Target, the transcriptional repressor CopY from Planctomycetia: MSKRLPLDVSRRERQIVEAIYRLDEASVADVLGAIPDPPTYSAVRAILATLVEKGILKTRQEGKRYLYRPAASRDSVRRSALSRLLDNFFAGEPTDAVAALLDLSAKSLTPDDLDRMQSLIDQARKEIRE

Starting design, a 66-residue minibinder: SDARKAATIAFLNALEEMYVESLKEDNRELMESGGEGAEERIKTITANVFGFQFMIKHRIEKVRAQ

A model of the two together, with the target as the first chain:
Amino acid sequence: MSKRLPLDVSRRERQIVEAIYRLDEASVADVLGAIPDPPTYSAVRAILATLVEKGILKTRQEGKRYLYRPAASRDSVRRSALSRLLDNFFAGEPTDAVAALLDLSAKSLTPDDLDRMQSLIDQARKEIRE
Amino acid sequence: SDARKAATIAFLNALEEMYVESLKEDNRELMESGGEGAEERIKTITANVFGFQFMIKHRIEKVRAQ
Repeated sequence: MSKRLPLDVSRRERQIVEAIYRLDEASVADVLGAIPDPPTYSAVRAILATLVEKGILKTRQEGKRYLYRPAASRDSVRRSALSRLLDNFFAGEPTDAVAALLDLSAKSLTPDDLDRMQSLIDQARKEIRE
Repeated sequence: SDARKAATIAFLNALEEMYVESLKEDNRELMESGGEGAEERIKTITANVFGFQFMIKHRIEKVRAQ
């Protein structure tokens, strides 16, 4: 059963997006090499241009060629997902989410992990006191 | 085990569906209200949805390979 797309992209467009995500940043030639039974070079270039117009990808020029990458960074995606979890399951209360995280992770956390977590809390306190 | 893998994959698929449906609702509201900046916010939501879907797909592939 095919999954419903949240955005209006073709099967070929999705294939190319997935190739870009695997490669992190890619030229038209890189995409051609990464997908099975690829279309022509100019078809891939046209689809990449369409994906940039839709806001799904970004492009930059490197010399005489263009490179394409995901428009959303890993950090942006992680922050968006965490925001949804906080809002939907913890009423936007980060202390409740931290408590749940520590409880769920208790058997896998090391003293080094806890030291690092304490460091992050200390840094947050400094920023609040400014 | 295969049963544990299947449960993990089912959970990841459900998480993706919940996330995507939440952002689709935001998109719907933006499209209905319109206004300045709505197009750029829709593009941002679009990009984050694709990023999240890839993250979930990648995670499922790793679970299957274990």

The site spans target helices and loops. Binder helix 1 lies against target Ser80, Ala81, Arg84 and Phe89. Helix 2 covers a hydrophobic surface that includes target Leu7, Val9, Val17, Tyr21, Ile56 and Val77, with Glu18 nearby. All structures and effects on binding here come from prediction, not laboratory measurement. Each design is compared with its parent, the best design so far.

Problem 1. Binder Phe54 rests against target Tyr21 and Arg22, while binder His58 has no steady partner. Suppose p.Phe54Tyr + p.His58Glu were present. Would predicted binding be poorer?

Solution. No, better, and this design becomes the parent. Tyr54 keeps only the contact with target Tyr21, and Glu58 forms a salt bridge with target Arg74. The charge pair may explain the gain, but the two substitutions are not separated here.

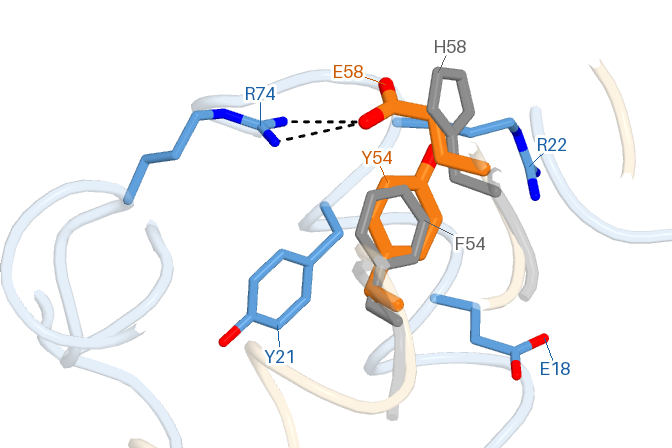
The p.Phe54Tyr + p.His58Glu substitutions, with old side chains gray, new ones orange, and target Glu18, Tyr21, Arg22 and Arg74 blue. Each close-up shows one of several predicted models, with close polar atoms joined by dashes; only those that persist from model to model count as bonds in the text.

Problem 2. Binder Phe50 nestles among target Leu7, Val9 and Ile56, and binder Gln53 hydrogen-bonds to target Arg14. Would dropping p.Phe50Ala + p.Gln53Met from the panel mean missing a better binder?

Solution. No, drop it; predicted binding declines. Ala50 reaches only target Leu7, which Met53 merely grazes. Removing the ring probably leaves the hydrophobic patch underfilled, and methionine cannot replace the amide's hydrogen bond. Either loss could be responsible.

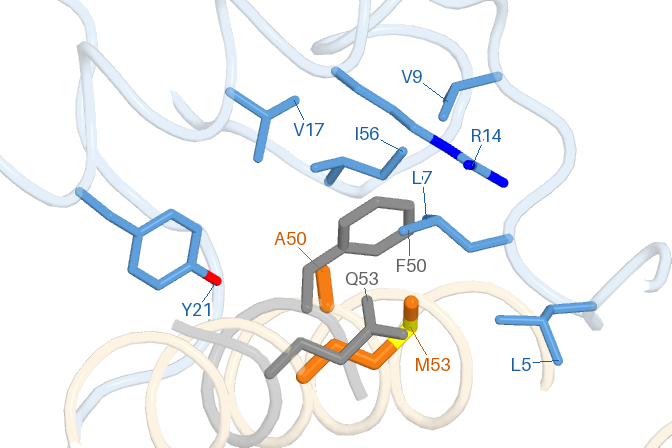
The p.Phe50Ala + p.Gln53Met substitutions beside target Leu7, Val9, Arg14 and Ile56.

Problem 3. Binder Lys57 lies against target Glu18 and forms a salt bridge with it. Does p.Lys57Arg help or hurt?

Solution. It hurts predicted binding. Arg57 finds no lasting contact, and binder Gln53 loses its hydrogen bond to target Arg14. The charge is unchanged, so the broader guanidinium group presumably fits this spot less well than lysine's amine.

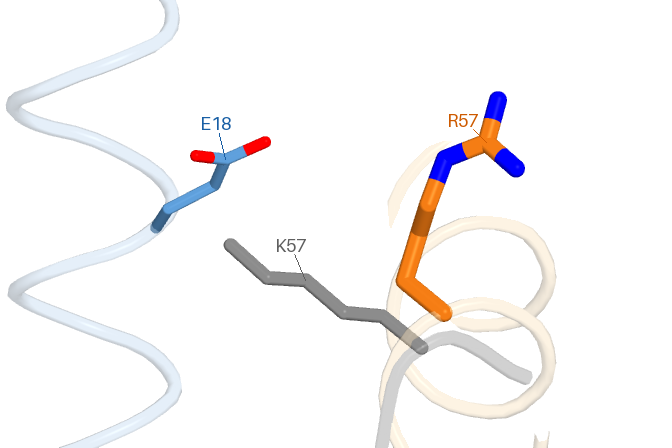
The p.Lys57Arg substitution beside target Glu18.

Problem 4. Binder Ser22 hydrogen-bonds to target Arg84, and binder Met55 leans on target Val77. Compared with the parent, does p.Ser22Glu + p.Met55Asp improve binding?

Solution. No, computed binding declines. Glu22 gains a salt bridge with target Arg84 and a hydrogen bond to target Asn88, but Asp55 only brushes target Arg74 and Val77. Placing a short, charged group beside valine may cost more than the new polar contacts return.

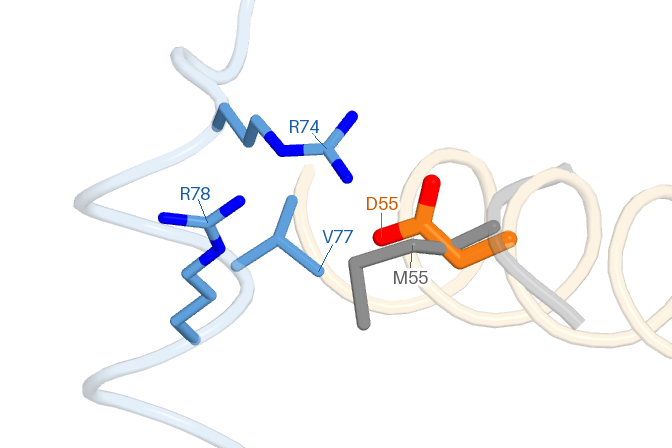
The p.Met55Asp substitution with target Arg74, Val77 and Arg78.

Problem 5. Binder Met31 lies along target Lys3, Arg4 and Leu5, and binder Met55 meets target Val77. Suppose p.Met31Tyr + p.Met55Tyr were present. Would this be a poorer binder?

Solution. No, it is predicted to be about as good, and the parent stays. Tyr31 scarcely reaches target Lys3, whereas Tyr55 spreads across target Tyr21, Arg74 and Val77. Binder Glu58 loses its salt bridge. The gains and losses may cancel.

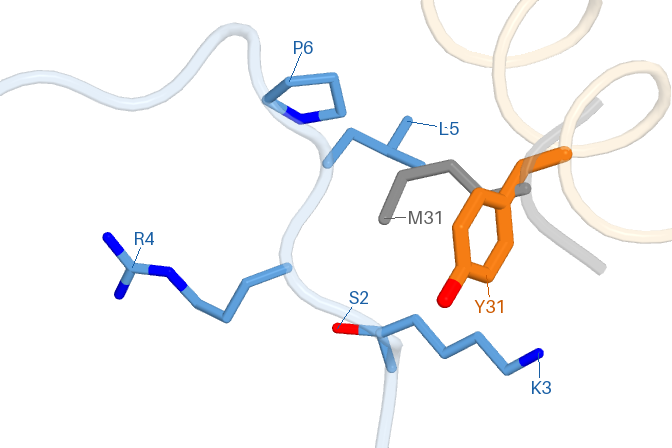
The p.Met31Tyr substitution along target Ser2 through Pro6.

Problem 6. Binder Phe50 contacts target Leu7, Val9 and Ile56, and binder Glu58 pairs with target Arg74. Would leaving out p.Phe50Tyr + p.Glu58Met mean missing a better binder?

Solution. No, leave it out; modelled binding weakens. Tyr50 touches target Val9, Val17, Tyr21 and Ile56 but no longer Leu7, and Met58 has no stable partner. A hydroxyl may be unwelcome in this hydrophobic patch, though its effect cannot be separated from the change at binder position 58.

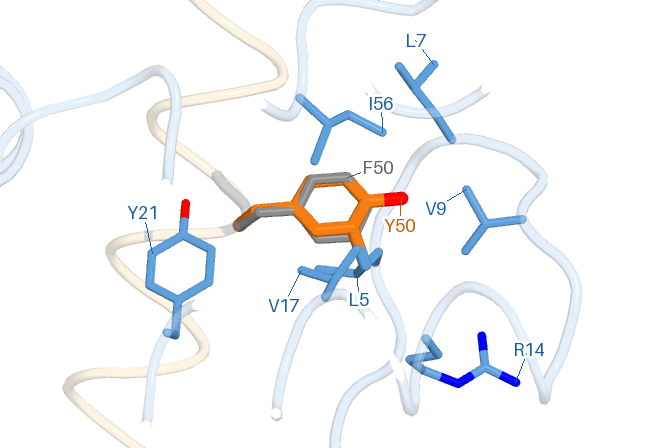
The p.Phe50Tyr substitution among target Leu7, Val9, Val17, Tyr21 and Ile56.

Problem 7. Binder Lys43 sits against target Gly55. Does p.Lys43Ser help or hurt?

Solution. Neither, by prediction, so the parent keeps lysine. Ser43 hardly reaches target Gly55, while binder Ile42 and Ile45 pick up target Leu5. Either the long side chain contributes little or the new packing compensates.

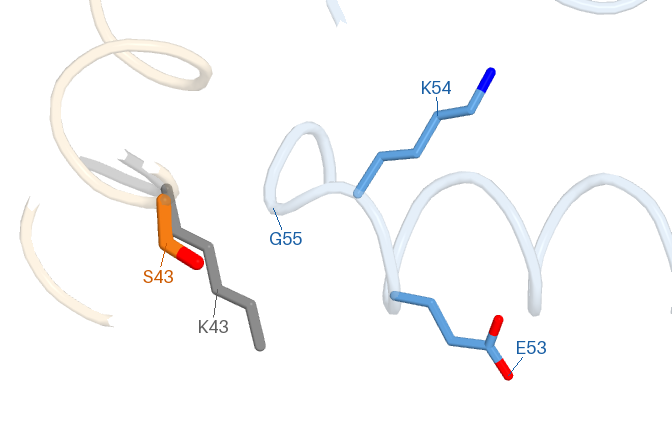
The p.Lys43Ser substitution near target Glu53, Lys54 and Gly55.

Problem 8. Binder Met31 contacts target Lys3, Arg4 and Leu5, and binder Glu58 bridges to target Arg74. Does the p.Met31Gln + p.Glu58Ile version bind better than the parent?

Solution. No, predicted binding declines sharply. The binder cannot be placed reliably on the target, so there are no new contacts to interpret. Losing methionine's packing together with a charge pair is a possible cause, but neither substitution can be singled out.

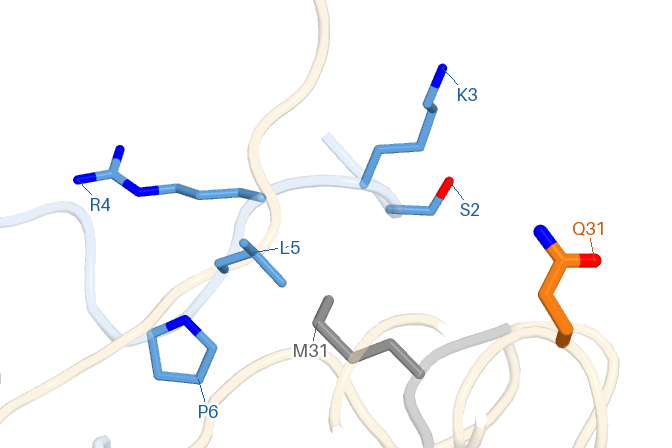
The p.Met31Gln substitution, laid onto the parent's pose, with target Ser2 through Pro6.

Problem 9. Binder Leu23 rests on target Arg84, and binder Lys57 pairs with target Glu18. Suppose the design carried p.Leu23Tyr + p.Lys57Asn. Would it be a poorer binder?

Solution. Yes, it is predicted to be poorer. Tyr23 keeps target Arg84 and hydrogen-bonds to target Ser80, which loses its bond to binder Tyr19. Asn57 makes no consistent contact. As with Arg57, letting go of target Glu18 is a plausible cost, although the tyrosine may also contribute.

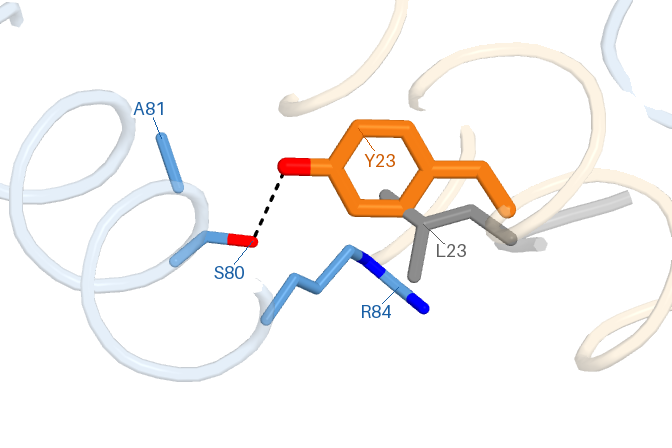
The p.Leu23Tyr substitution beside target Ser80, Ala81 and Arg84.

Problem 10. Binder Arg28 touches target Leu5, and binder Val49 touches target Leu7. Would dropping p.Arg28Tyr + p.Val49Asp mean overlooking a better binder?

Solution. No, drop it; predicted binding falls steeply. No trustworthy arrangement of the complex emerges. Burying aspartate's charge against a leucine is the likelier problem on chemical grounds, but the bulky Tyr28 is not ruled out.

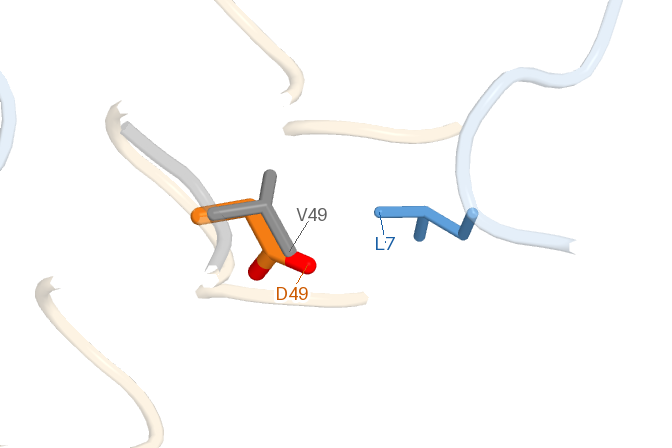
The p.Val49Asp substitution beside target Leu7.

Problem 11. Binder Leu23 contacts target Arg84, while binder Asn27 only skims target Leu5 and Leu7. Does p.Leu23Ala + p.Asn27Tyr help or hurt?

Solution. It helps predicted binding, and both substitutions pass into the new parent. Tyr27 settles on target Pro6 and Leu7. Ala23 makes little contact with target Arg84, which gains a backbone hydrogen bond with binder Ser22. Better coverage of the loop and more room for the arginine may both matter.

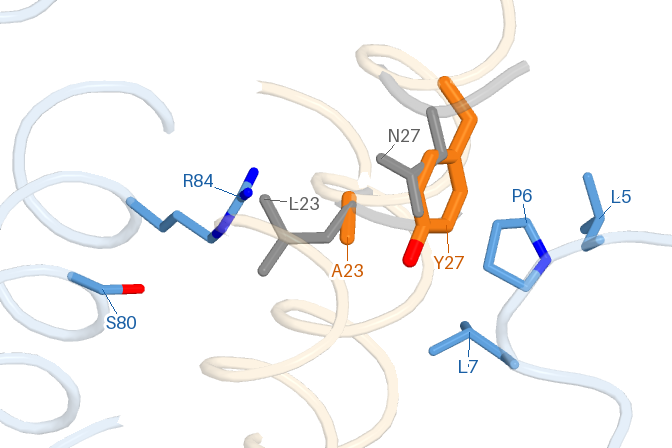
The p.Leu23Ala + p.Asn27Tyr substitutions with target Leu5, Pro6, Leu7, Ser80 and Arg84.

Problem 12. Binder Tyr54 lies against target Tyr21. Compared with the parent, does the reversion p.Tyr54Phe improve binding?

Solution. No, computed binding is on a par, and tyrosine stays. Phe54 contacts target Tyr21 and Arg22. The hydroxyl appears dispensable, which points toward Glu58 for the gain in Problem 1, although the background now differs.

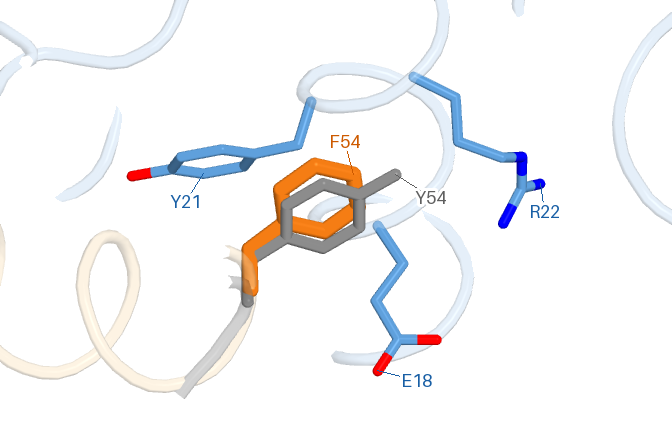
The p.Tyr54Phe substitution near target Glu18, Tyr21 and Arg22.

Problem 13. Binder Tyr19 hydrogen-bonds to target Ser80 and presses against target Ala81 and Arg84. Suppose p.Tyr19Phe were present. Would binding be poorer?

Solution. No, it is expected to be about as good; the parent is unchanged. Phe19 lacks the hydrogen bond but still lies against the same residues, suggesting that the ring does most of the work.

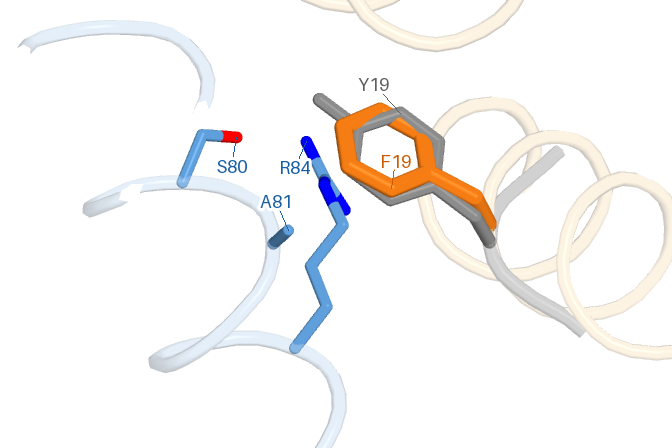
The p.Tyr19Phe substitution with target Ser80, Ala81 and Arg84.

Problem 14. Binder Ser22 holds target Arg84 through packing and through side-chain and backbone hydrogen bonds, while binder Ala23 just grazes it. Would omitting p.Ser22Asp + p.Ala23Glu mean missing a better binder?

Solution. No, omit it; predicted binding declines. Asp22 still touches target Arg84 but hydrogen-bonds to target Asn88 instead, and Glu23 forms a salt bridge with the arginine. That bridge may not repay the loss of serine's bonds, and clustering acids near binder Asp26 could add repulsion.

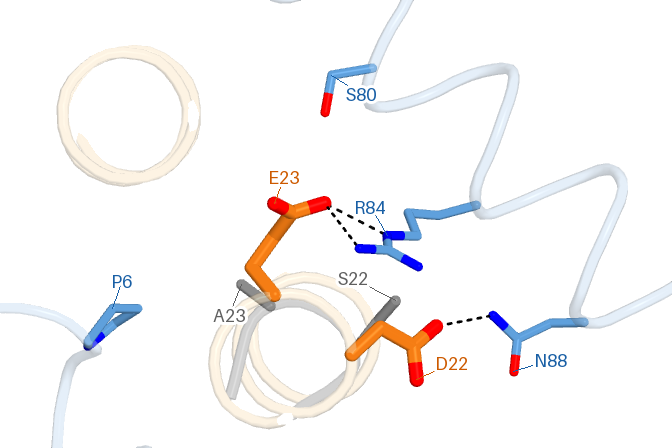
The p.Ser22Asp + p.Ala23Glu substitutions near target Ser80, Arg84 and Asn88.

Problem 15. Binder Ala23 makes only glancing contact with target Arg84. Does p.Ala23Gln help or hurt?

Solution. It hurts modelled binding. Gln23 merely brushes target Ser80 and Arg84, binder Ser22 loses its backbone hydrogen bond, and binder Ile42 and Thr46 leave target Pro6. The longer side chain seems to disturb the fit without adding a firm contact of its own.

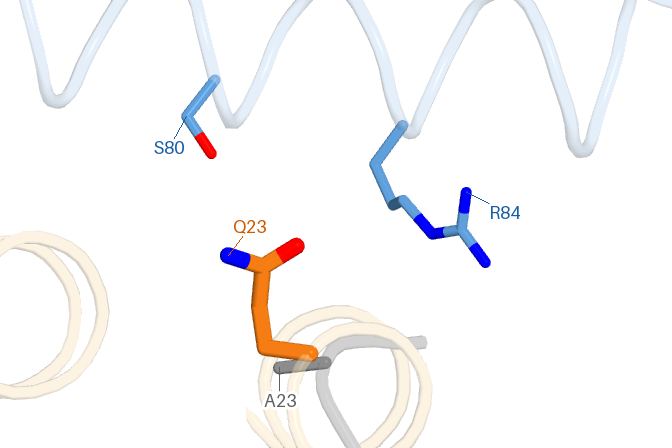
The p.Ala23Gln substitution beside target Ser80 and Arg84.

Problem 16. Binder Lys43 now hydrogen-bonds to the backbone of target Glu53 and touches target Lys54 and Gly55; binder Tyr54 meets target Tyr21. Does the p.Lys43His + p.Tyr54Phe version improve on the parent?

Solution. No, predicted binding is comparable, and neither substitution is kept. His43 reproduces lysine's contacts, and Phe54 again adds target Arg22. Both replacements apparently do much the same job as the residues they displace.

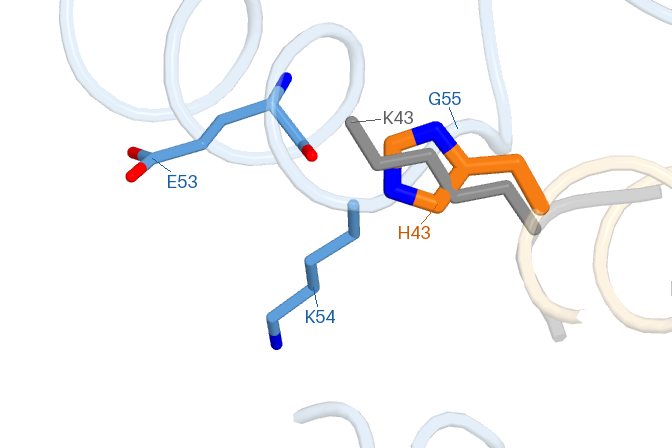
The p.Lys43His substitution with target Glu53, Lys54 and Gly55.

Problem 17. Binder Tyr27 covers target Pro6 and Leu7. Suppose p.Tyr27Ile were present. Would this be a poorer binder?

Solution. No, it is predicted to be a better one, and the substitution is kept. Ile27 contacts only target Leu7, while binder Arg28 gains target Leu5 and binder Thr46 gains target Leu7. A compact hydrophobic side chain may let the loop sit more snugly. The gain comes despite binder Glu58 losing its salt bridge, so that pair appears inessential.

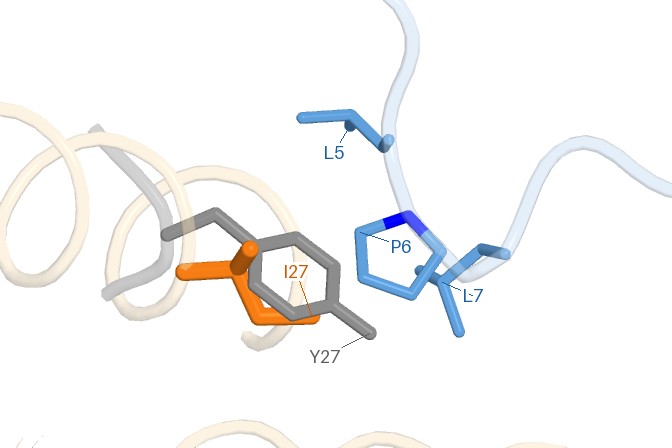
The p.Tyr27Ile substitution beside target Leu5, Pro6 and Leu7.

The best design overall carries p.Leu23Ala + p.Asn27Ile + p.Phe54Tyr + p.His58Glu. It is predicted to bind far better than the starting design, and its interface is modelled with confidence.

Final design: SDARKAATIAFLNALEEMYVESAKEDIRELMESGGEGAEERIKTITANVFGFQYMIKERIEKVRAQ

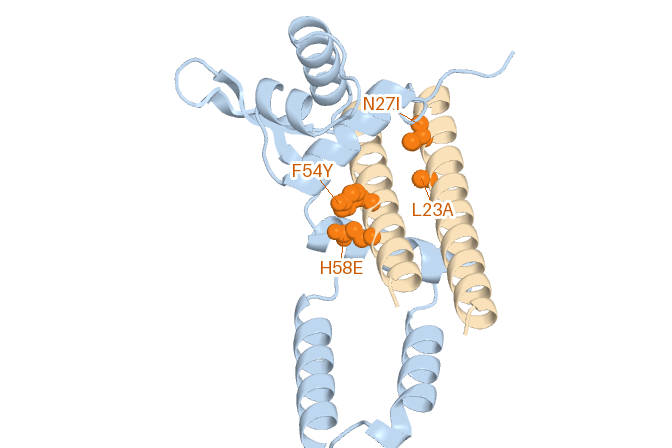
The whole final complex, with the target pale blue, the binder pale orange and side chains that differ from the start as orange spheres.

The predictions favor a binder that meets target Leu7 and its neighbors with hydrophobic side chains: isoleucine at binder position 27, valine at 49, and phenylalanine at 50, which also reaches target Val9, Val17 and Ile56. Binder Phe52 and Met55 cover target Val77. Binder positions 19 and 54 accept either phenylalanine or tyrosine, and position 43 tolerates lysine, serine or histidine.

Around that core, the predictions favor binder Ser22 and Asp26 holding target Arg84, with a small alanine at binder position 23. They also favor binder Gln53 facing target Arg14 and binder Lys57 facing target Glu18. The clearest things to avoid in the binder are glutamine at 23 and arginine at 57, each unfavorable on its own. Paired substitutions add less certain warnings against acids at 22, 23, 49 or 55, against shrinking Phe50 or giving it a hydroxyl, and against replacing Met31 and Glu58 together.